A phenylalanine on one strand of the target, ringed by leucines and loops, marks the site considered here. The target is the human cation-independent mannose-6-phosphate receptor, and the binder is an 80-residue helical minibinder. All structures and binding outcomes below are computational estimates, and none has been measured.

Target sequence: MKSNEHDDCQVTNPSTGHLFDLSSLSGRAGFTAAYSEKGLVYMSICGENENCPPGVGACFGQTRISVGKANKRLRYVDQVLQLVYKDGSPCPSKSGLSYKSVISFVCRPEAGPTNRPMLISLDKQTCTLFFSWHTPLACEQATKEHHHHHH

Starting binder: EVVYTRKQAEEFLEFAEQELEEFERRAKEKKASKEEKKDIKEFAKAVSEFRKYLKKNKKLDNKEVEKHLAELLFYILELL

That phenylalanine is the target's Phe60. With Tyr35 and Leu122 it forms a hydrophobic patch facing the binder's third helix, while the first helix and N-terminal loop lie along the target loops carrying Lys38 and Gln62 to Arg64. Each trial makes substitutions in the binder and is compared with the baseline, the best design up to that point.

Trial 1 is F12M + L77F. The binder's Phe12, in the first helix, rests against the target's Gln62 and Thr63, and Leu77, in the third, meets the target's Tyr35, Phe60 and Leu122. The variant is predicted to bind worse. No reliable bound structure emerges, so its contacts are unknown. Losing a ring at 12 and crowding one in at 77 are both plausible causes.

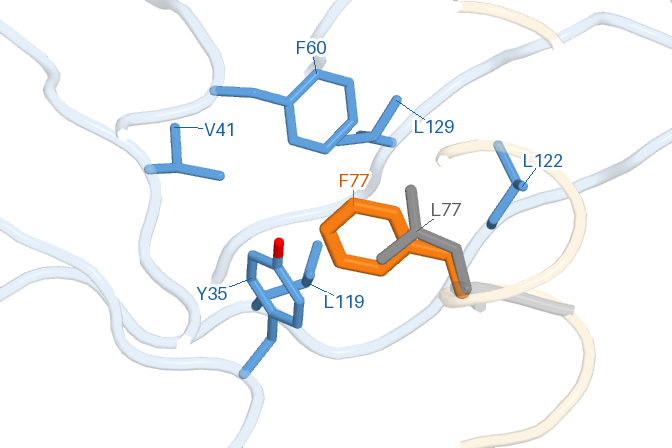
L77F near the target's Tyr35, Phe60, Leu119 and Leu122, with the old side chain gray, the new one orange and target residues blue. In every panel, a dashed line is a polar contact in that particular model; a bond that most other predictions lack is treated as absent in the text.

Trial 2, F12N + L69Y, replaces Phe12 again, along with third-helix Leu69, which shares the target's Thr63 with it. Predicted binding is worse, and the binder cannot be placed with confidence. Asparagine offers far less nonpolar surface than phenylalanine and tyrosine needs more room than leucine, so either could disturb the fit around Thr63.

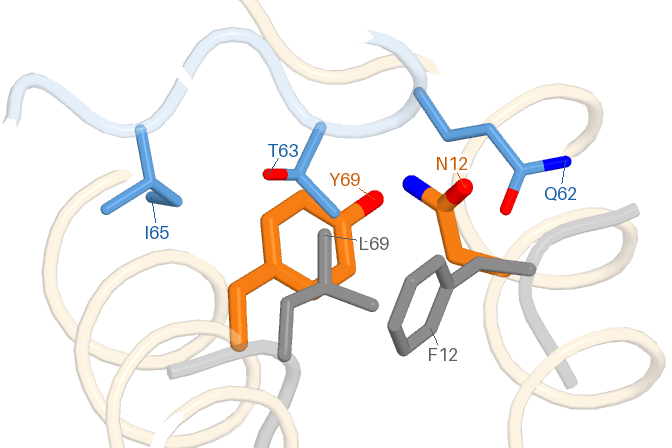
F12N + L69Y beside the target's Gln62, Thr63 and Ile65.

Trial 3 makes F12L alone, at the contact with the target's Gln62 and Thr63. The design is predicted to bind worse, again without a dependable pose. This time the loss belongs to position 12. Leucine is still hydrophobic, so the size and flat face of phenylalanine probably matter, whether against the target or within the binder's own fold.

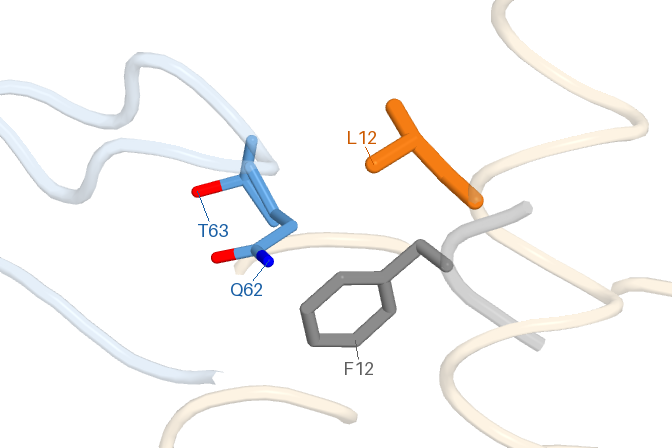
F12L next to the target's Gln62 and Thr63.

Trial 4 is Y4M + E19R. Tyr4, in the binder's N-terminal loop, lies against the target's Thr63 and hydrogen-bonds to its backbone, while first-helix Glu19 only grazes the target's Ser36. The prediction is for worse binding, with the complex left uncertain. Methionine has no hydroxyl to offer the backbone, which is a likely cost, though the charge reversal at 19 may contribute.

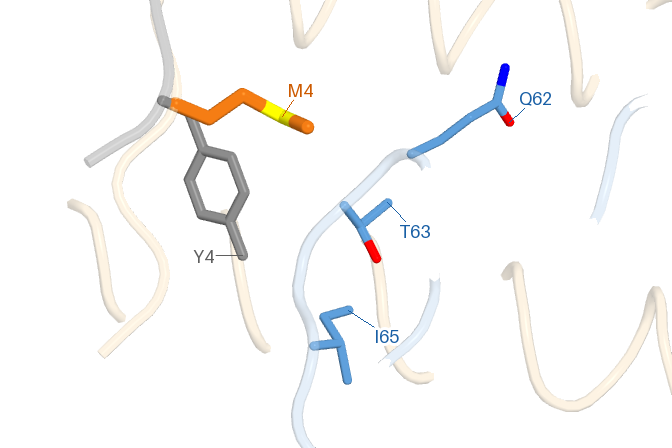
Y4M with the target's Gln62, Thr63 and Ile65.

Trial 5, E71N + F74I, works on the third helix. Glu71 brushes the target's Pro92, and Phe74 spreads across the target's Cys91, Pro92, Ser93, Leu122 and Lys124. Predicted binding is about the same, and the baseline stays. Asn71 remains marginal, Ile74 keeps Pro92, Leu122 and Lys124, and the binder's Ala70 now reaches Pro92. A smaller hydrophobic side chain seems able to do the essential work at 74, at least in this pairing.

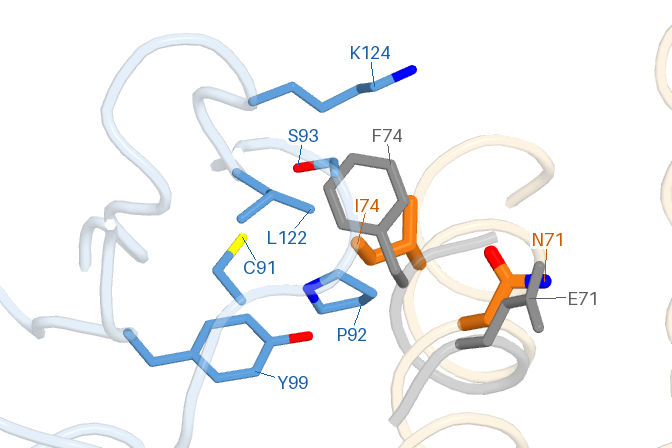
F74I + E71N among the target's Cys91, Pro92, Ser93, Leu122 and Lys124.

Trial 6 is E71L, changing only that glancing contact with the target's Pro92. It makes no real difference to predicted binding and is not kept. Leu71 does settle against the proline, but an extra contact at the rim apparently adds little.

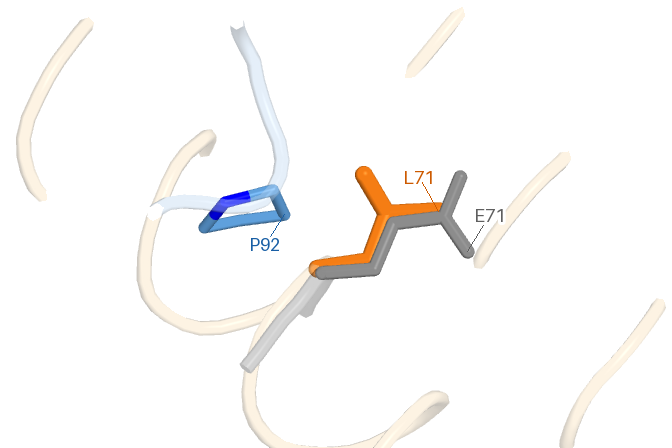
E71L beside the target's Pro92.

Trial 7 is L73F + F74M. Third-helix Leu73 touches the target's Phe60, Thr63 and Ile65, and Phe74 covers the target's Cys91 to Ser93, Leu122 and Lys124. This pair is predicted to bind worse and yields no trustworthy complex. Since 74 has already accepted a non-aromatic residue, crowding by a ring at 73 is the stronger suspect, although methionine is not cleared.

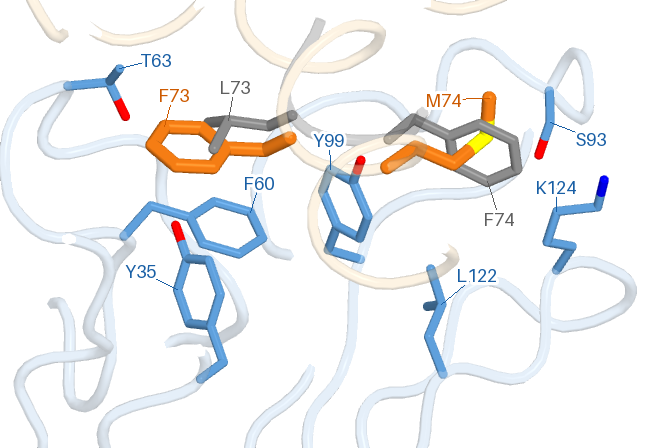
F74M + L73F near the target's Phe60, Thr63, Ser93, Leu122 and Lys124.

Trial 8, F12Y + L69P, returns to the two binder residues on the target's Thr63, of which Phe12 also touches Gln62. Binding is expected to be worse, and the pose is unresolved. Proline lacks the backbone NH that a helix needs and may distort the third helix, so this says little about tyrosine at 12.

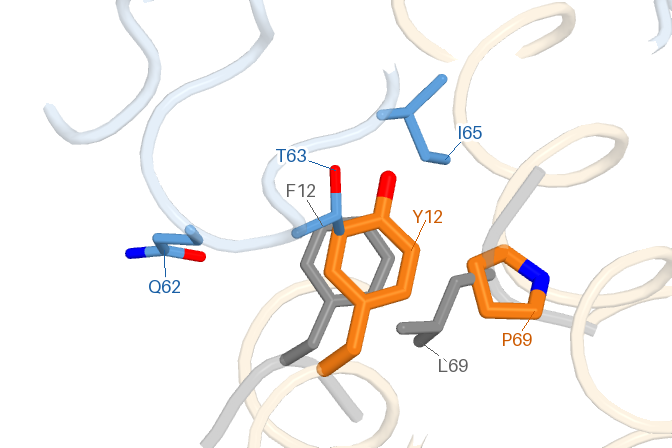
F12Y + L69P around the target's Gln62, Thr63 and Ile65.

Trial 9 is L77Y + L80I. Leu77 sits on the target's Tyr35, Phe60 and Leu122, and Leu80, the binder's C-terminal residue, also leans on Tyr35. The variant is predicted to bind worse, with no convincing placement. Tyrosine would push both bulk and a hydroxyl into a nonpolar patch, but the change at 80 could share the blame.

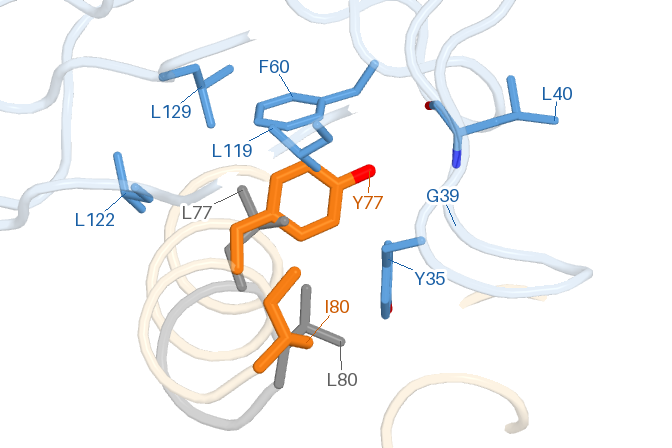
L77Y + L80I near the target's Tyr35, Phe60, Leu119 and Leu122.

Trial 10 makes L77I by itself, on the same patch of the target's Tyr35, Phe60 and Leu122. It is predicted to bind better and becomes the baseline. Ile77 keeps all three partners and adds the target's Leu119, although the binder's Gln18 loses its hydrogen bond to the target's Lys38. Leucine and isoleucine are isomers, so the gain probably comes from shape, with branching nearer the backbone suiting this hollow.

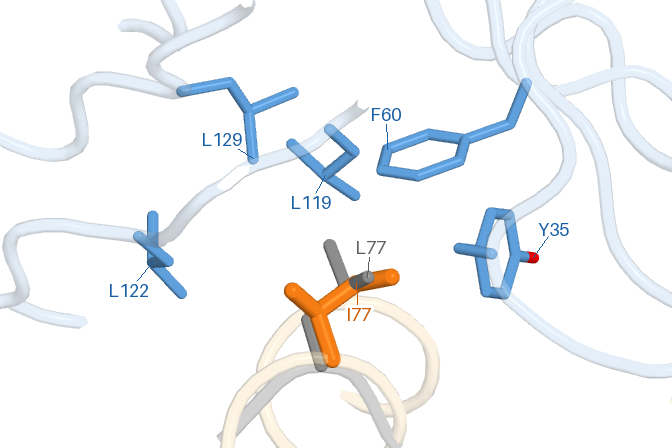
L77I among the target's Tyr35, Phe60, Leu119, Leu122 and Leu129.

Trial 11 is E22K + E66Y. First-helix Glu22 has no consistent target contact, while third-helix Glu66 touches the target's Ile65 and hydrogen-bonds to its Ser89. The design is predicted to bind far better, and both substitutions are carried forward. Lys22 just skims the target's Ser36, and Tyr66 stays on Ile65 without the hydrogen bond. The target's Tyr99 gains a contact with the binder's Phe74 and loses a hydrogen bond to the backbone of Ala70. These contacts hardly explain so large a gain. A ring may suit Ile65 better than a carboxylate does, or shedding negative charge may help.

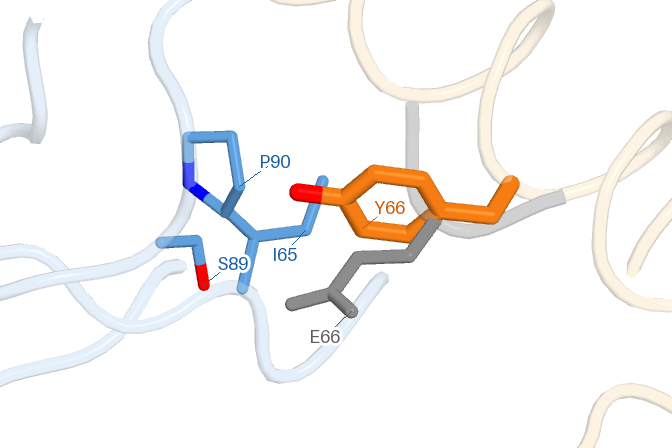
E66Y with the target's Ile65, Ser89 and Pro90.

Trial 12, Y66Q + F74S, takes Tyr66 off the target's Ile65 and removes Phe74 from the target's Cys91 to Ser93, Tyr99, Leu122 and Lys124. Predicted binding is far worse. Gln66 merely grazes the target's Ser89 and Pro90, and Ser74 scarcely reaches Leu122 and Lys124. The binder's Ala70 and Ile76 pick up the target's Pro92 and Tyr35, respectively, but that apparently cannot replace the nonpolar surface of two rings.

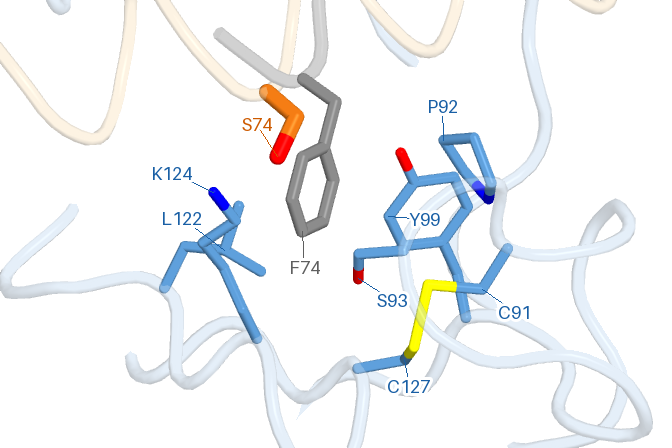
F74S among the target's Cys91, Pro92, Ser93, Tyr99, Leu122 and Lys124.

Trial 13 is Y4L + F15V. Tyr4 holds its hydrogen bond to the backbone of the target's Thr63, and first-helix Phe15 lies across the target's Lys38, Gly39 and Gln62. The result is predicted to bind far worse, and no firm pose is found. Leucine cannot make the hydrogen bond, and valine is probably too short to span both target loops, so there are two candidate causes.

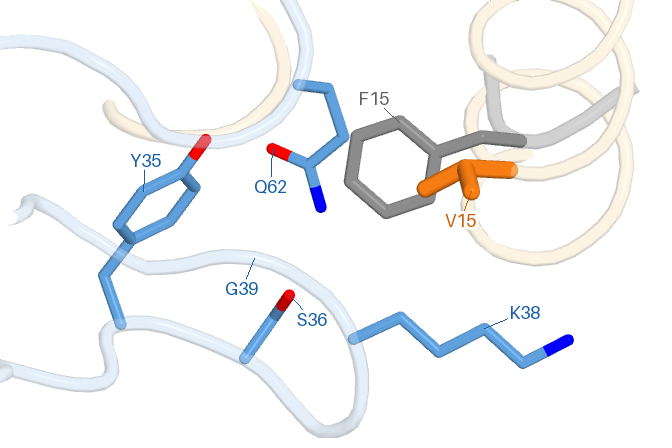
F15V near the target's Tyr35, Lys38, Gly39 and Gln62.

Trial 14 is L73R + I76L, both in the third helix. Leu73 contacts the target's Phe60 and Thr63, while Ile76 only brushes the target's Tyr35. The models predict far worse binding and give no reliable complex. Forcing a long, charged arginine against Phe60 seems a likelier cause than the conservative exchange at 76.

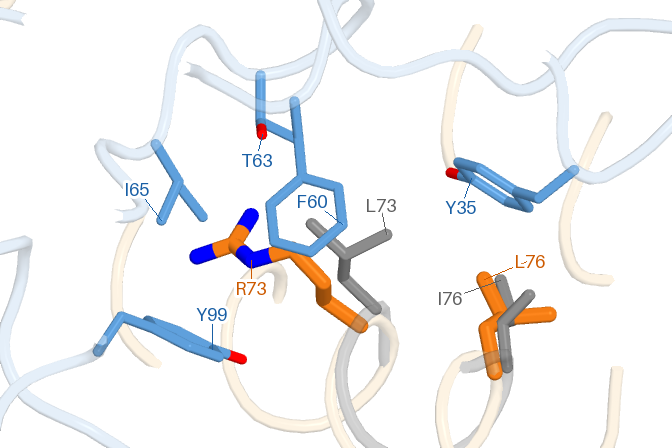
L73R + I76L, laid onto the earlier design's pose, near the target's Tyr35, Phe60, Thr63 and Ile65.

Trial 15, F12H + F15T, replaces both first-helix rings, which together cover the target's Lys38, Gly39, Gln62 and Thr63. This variant is predicted to bind far worse, and its position on the target is uncertain. Both new residues are smaller and more polar, which probably leaves the first helix with little to hold those loops.

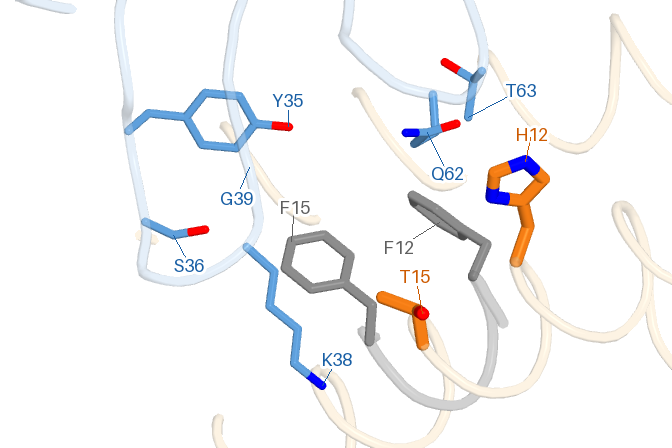
F15T + F12H beside the target's Lys38, Gly39, Gln62 and Thr63.

Trial 16 is V65L + L73I. The binder's Val65, in the third helix, makes no lasting target contact, and Leu73 touches the target's Phe60 and Thr63. The pair is predicted to bind better, and both enter the baseline. Leu65 stays off the target, Ile73 keeps only Phe60, and the binder's Leu69 lets go of Thr63. The contacts therefore do not account for the gain. Isoleucine may fit Phe60 more closely, or leucine, a better helix former than valine, may steady the binder.

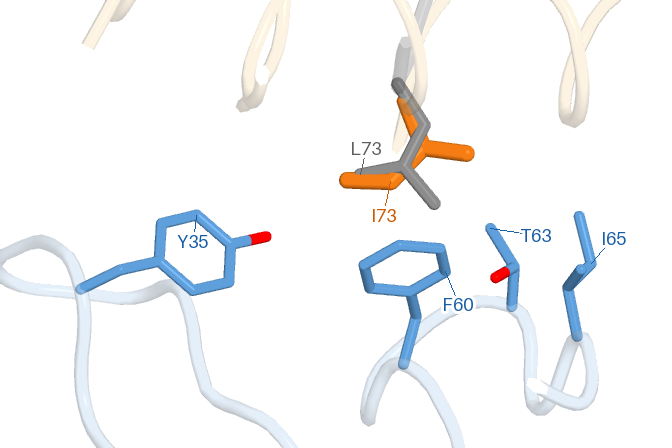
L73I with the target's Tyr35, Phe60, Thr63 and Ile65.

Trial 17 is E71I + I77W. Glu71 is at the fringe of the target's Pro92, and Ile77 nestles among the target's Tyr35, Phe60, Leu119 and Leu122. Binding is predicted to be far worse, with no credible pose. Position 71 has tolerated leucine and asparagine, whereas every variant with a ring at 77 has lost ground, so tryptophan is probably too large for this hollow.

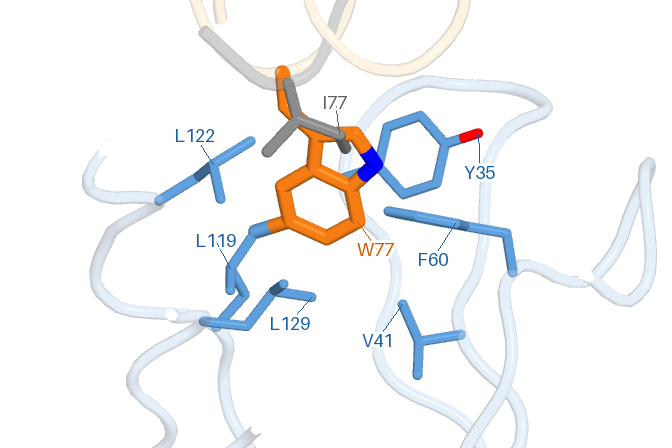
I77W among the target's Tyr35, Phe60, Leu119, Leu122 and Leu129.

Trial 18 makes V2N in the N-terminal loop, where Val2 touches the target's Arg64. Predicted binding is essentially unchanged, and valine stays. Asn2 keeps the contact and adds hydrogen bonds to the backbone of the target's Thr63 and Arg64. At an exposed edge, such bonds may simply replace ones made to water.

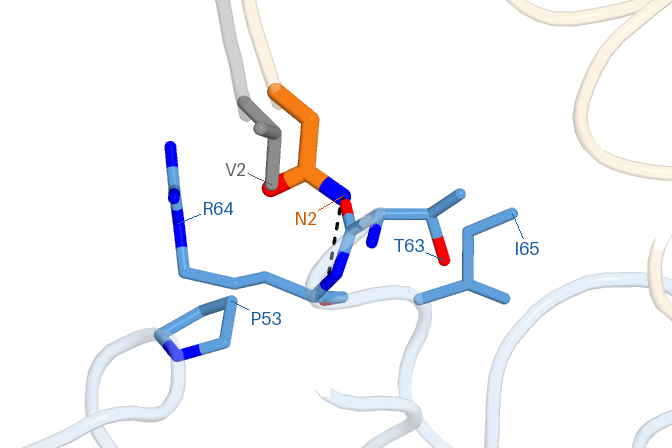
V2N near the target's Pro53, Thr63 and Arg64.

Trial 19 is F74R + L80I. Phe74 covers the target's Cys91 to Ser93, Leu122 and Lys124, and Leu80 rests on the target's Tyr35. The design is predicted to bind far worse. Ile80 keeps Tyr35, but Arg74 retains only Leu122 and Lys124 and brings a positive charge close to that lysine. The binder's Glu78 no longer lies against Lys124, while Tyr66 gains the target's Ser89 and Pro90, including a hydrogen bond to the Pro90 backbone. Repulsion and lost nonpolar contact at 74 are the likely causes.

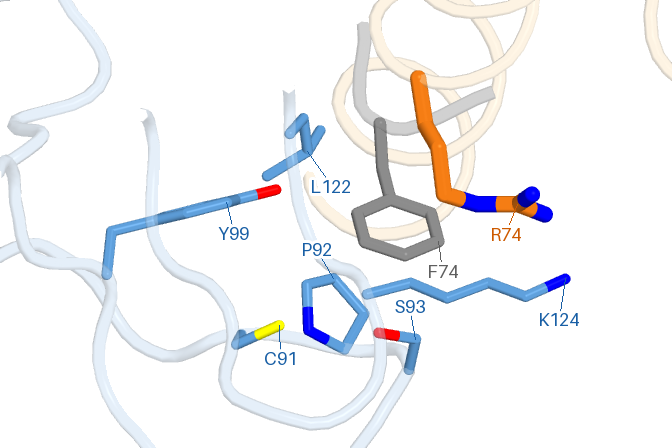
F74R among the target's Cys91, Pro92, Ser93, Leu122 and Lys124.

The best design overall is the one from trial 16, carrying E22K + V65L + E66Y + L73I + L77I. It is predicted to bind far better than the start, and its interface is modelled with confidence.

Final binder: EVVYTRKQAEEFLEFAEQELEKFERRAKEKKASKEEKKDIKEFAKAVSEFRKYLKKNKKLDNKELYKHLAELIFYIIELL

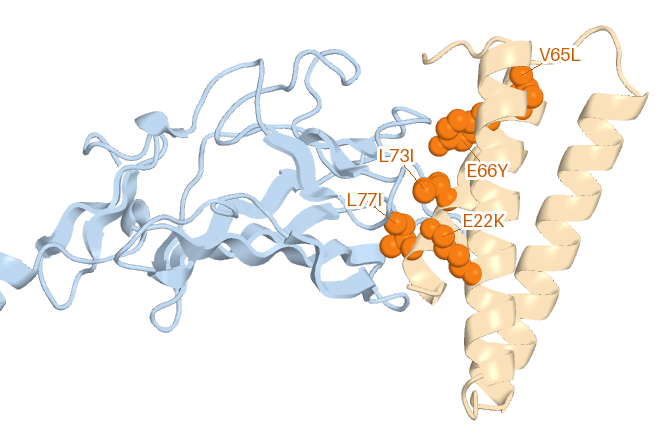
The whole final complex, with the target pale blue, the binder pale orange and side chains that differ from the start as orange spheres.

For this target, the predictions favor compact, branched hydrophobic side chains on the patch around Phe60. Isoleucine at binder position 77 is the best-supported choice, reaching the target's Tyr35, Phe60, Leu119 and Leu122. Isoleucine also suits 73, though it arrived together with Leu65. Position 74 calls for a sizeable hydrophobe between the target's Pro92 and Leu122, with phenylalanine retained and isoleucine apparently tolerated. Nearby, the binder's Glu78 forms a salt bridge with the target's Lys124, and Leu80 covers the target's Tyr35.

Along the target's loops, the predictions favor aromatic residues: the binder's Phe12 on Gln62 and Thr63, Phe15 across Tyr35, Lys38, Gly39 and Gln62, and Tyr4 with its hydrogen bond to the Thr63 backbone. The binder's Tyr66, on the target's Ile65, is worth keeping together with Lys22, since the largest predicted gain came from that pair.

They disfavor rings at 73 or 77, arginine at 73 or 74, serine at 74, proline in the third helix, and smaller replacements for the aromatics at 4, 12 and 15, although of these only the loss at 12 was seen in isolation. Extra rim contacts at positions 2 and 71 bring no predicted benefit.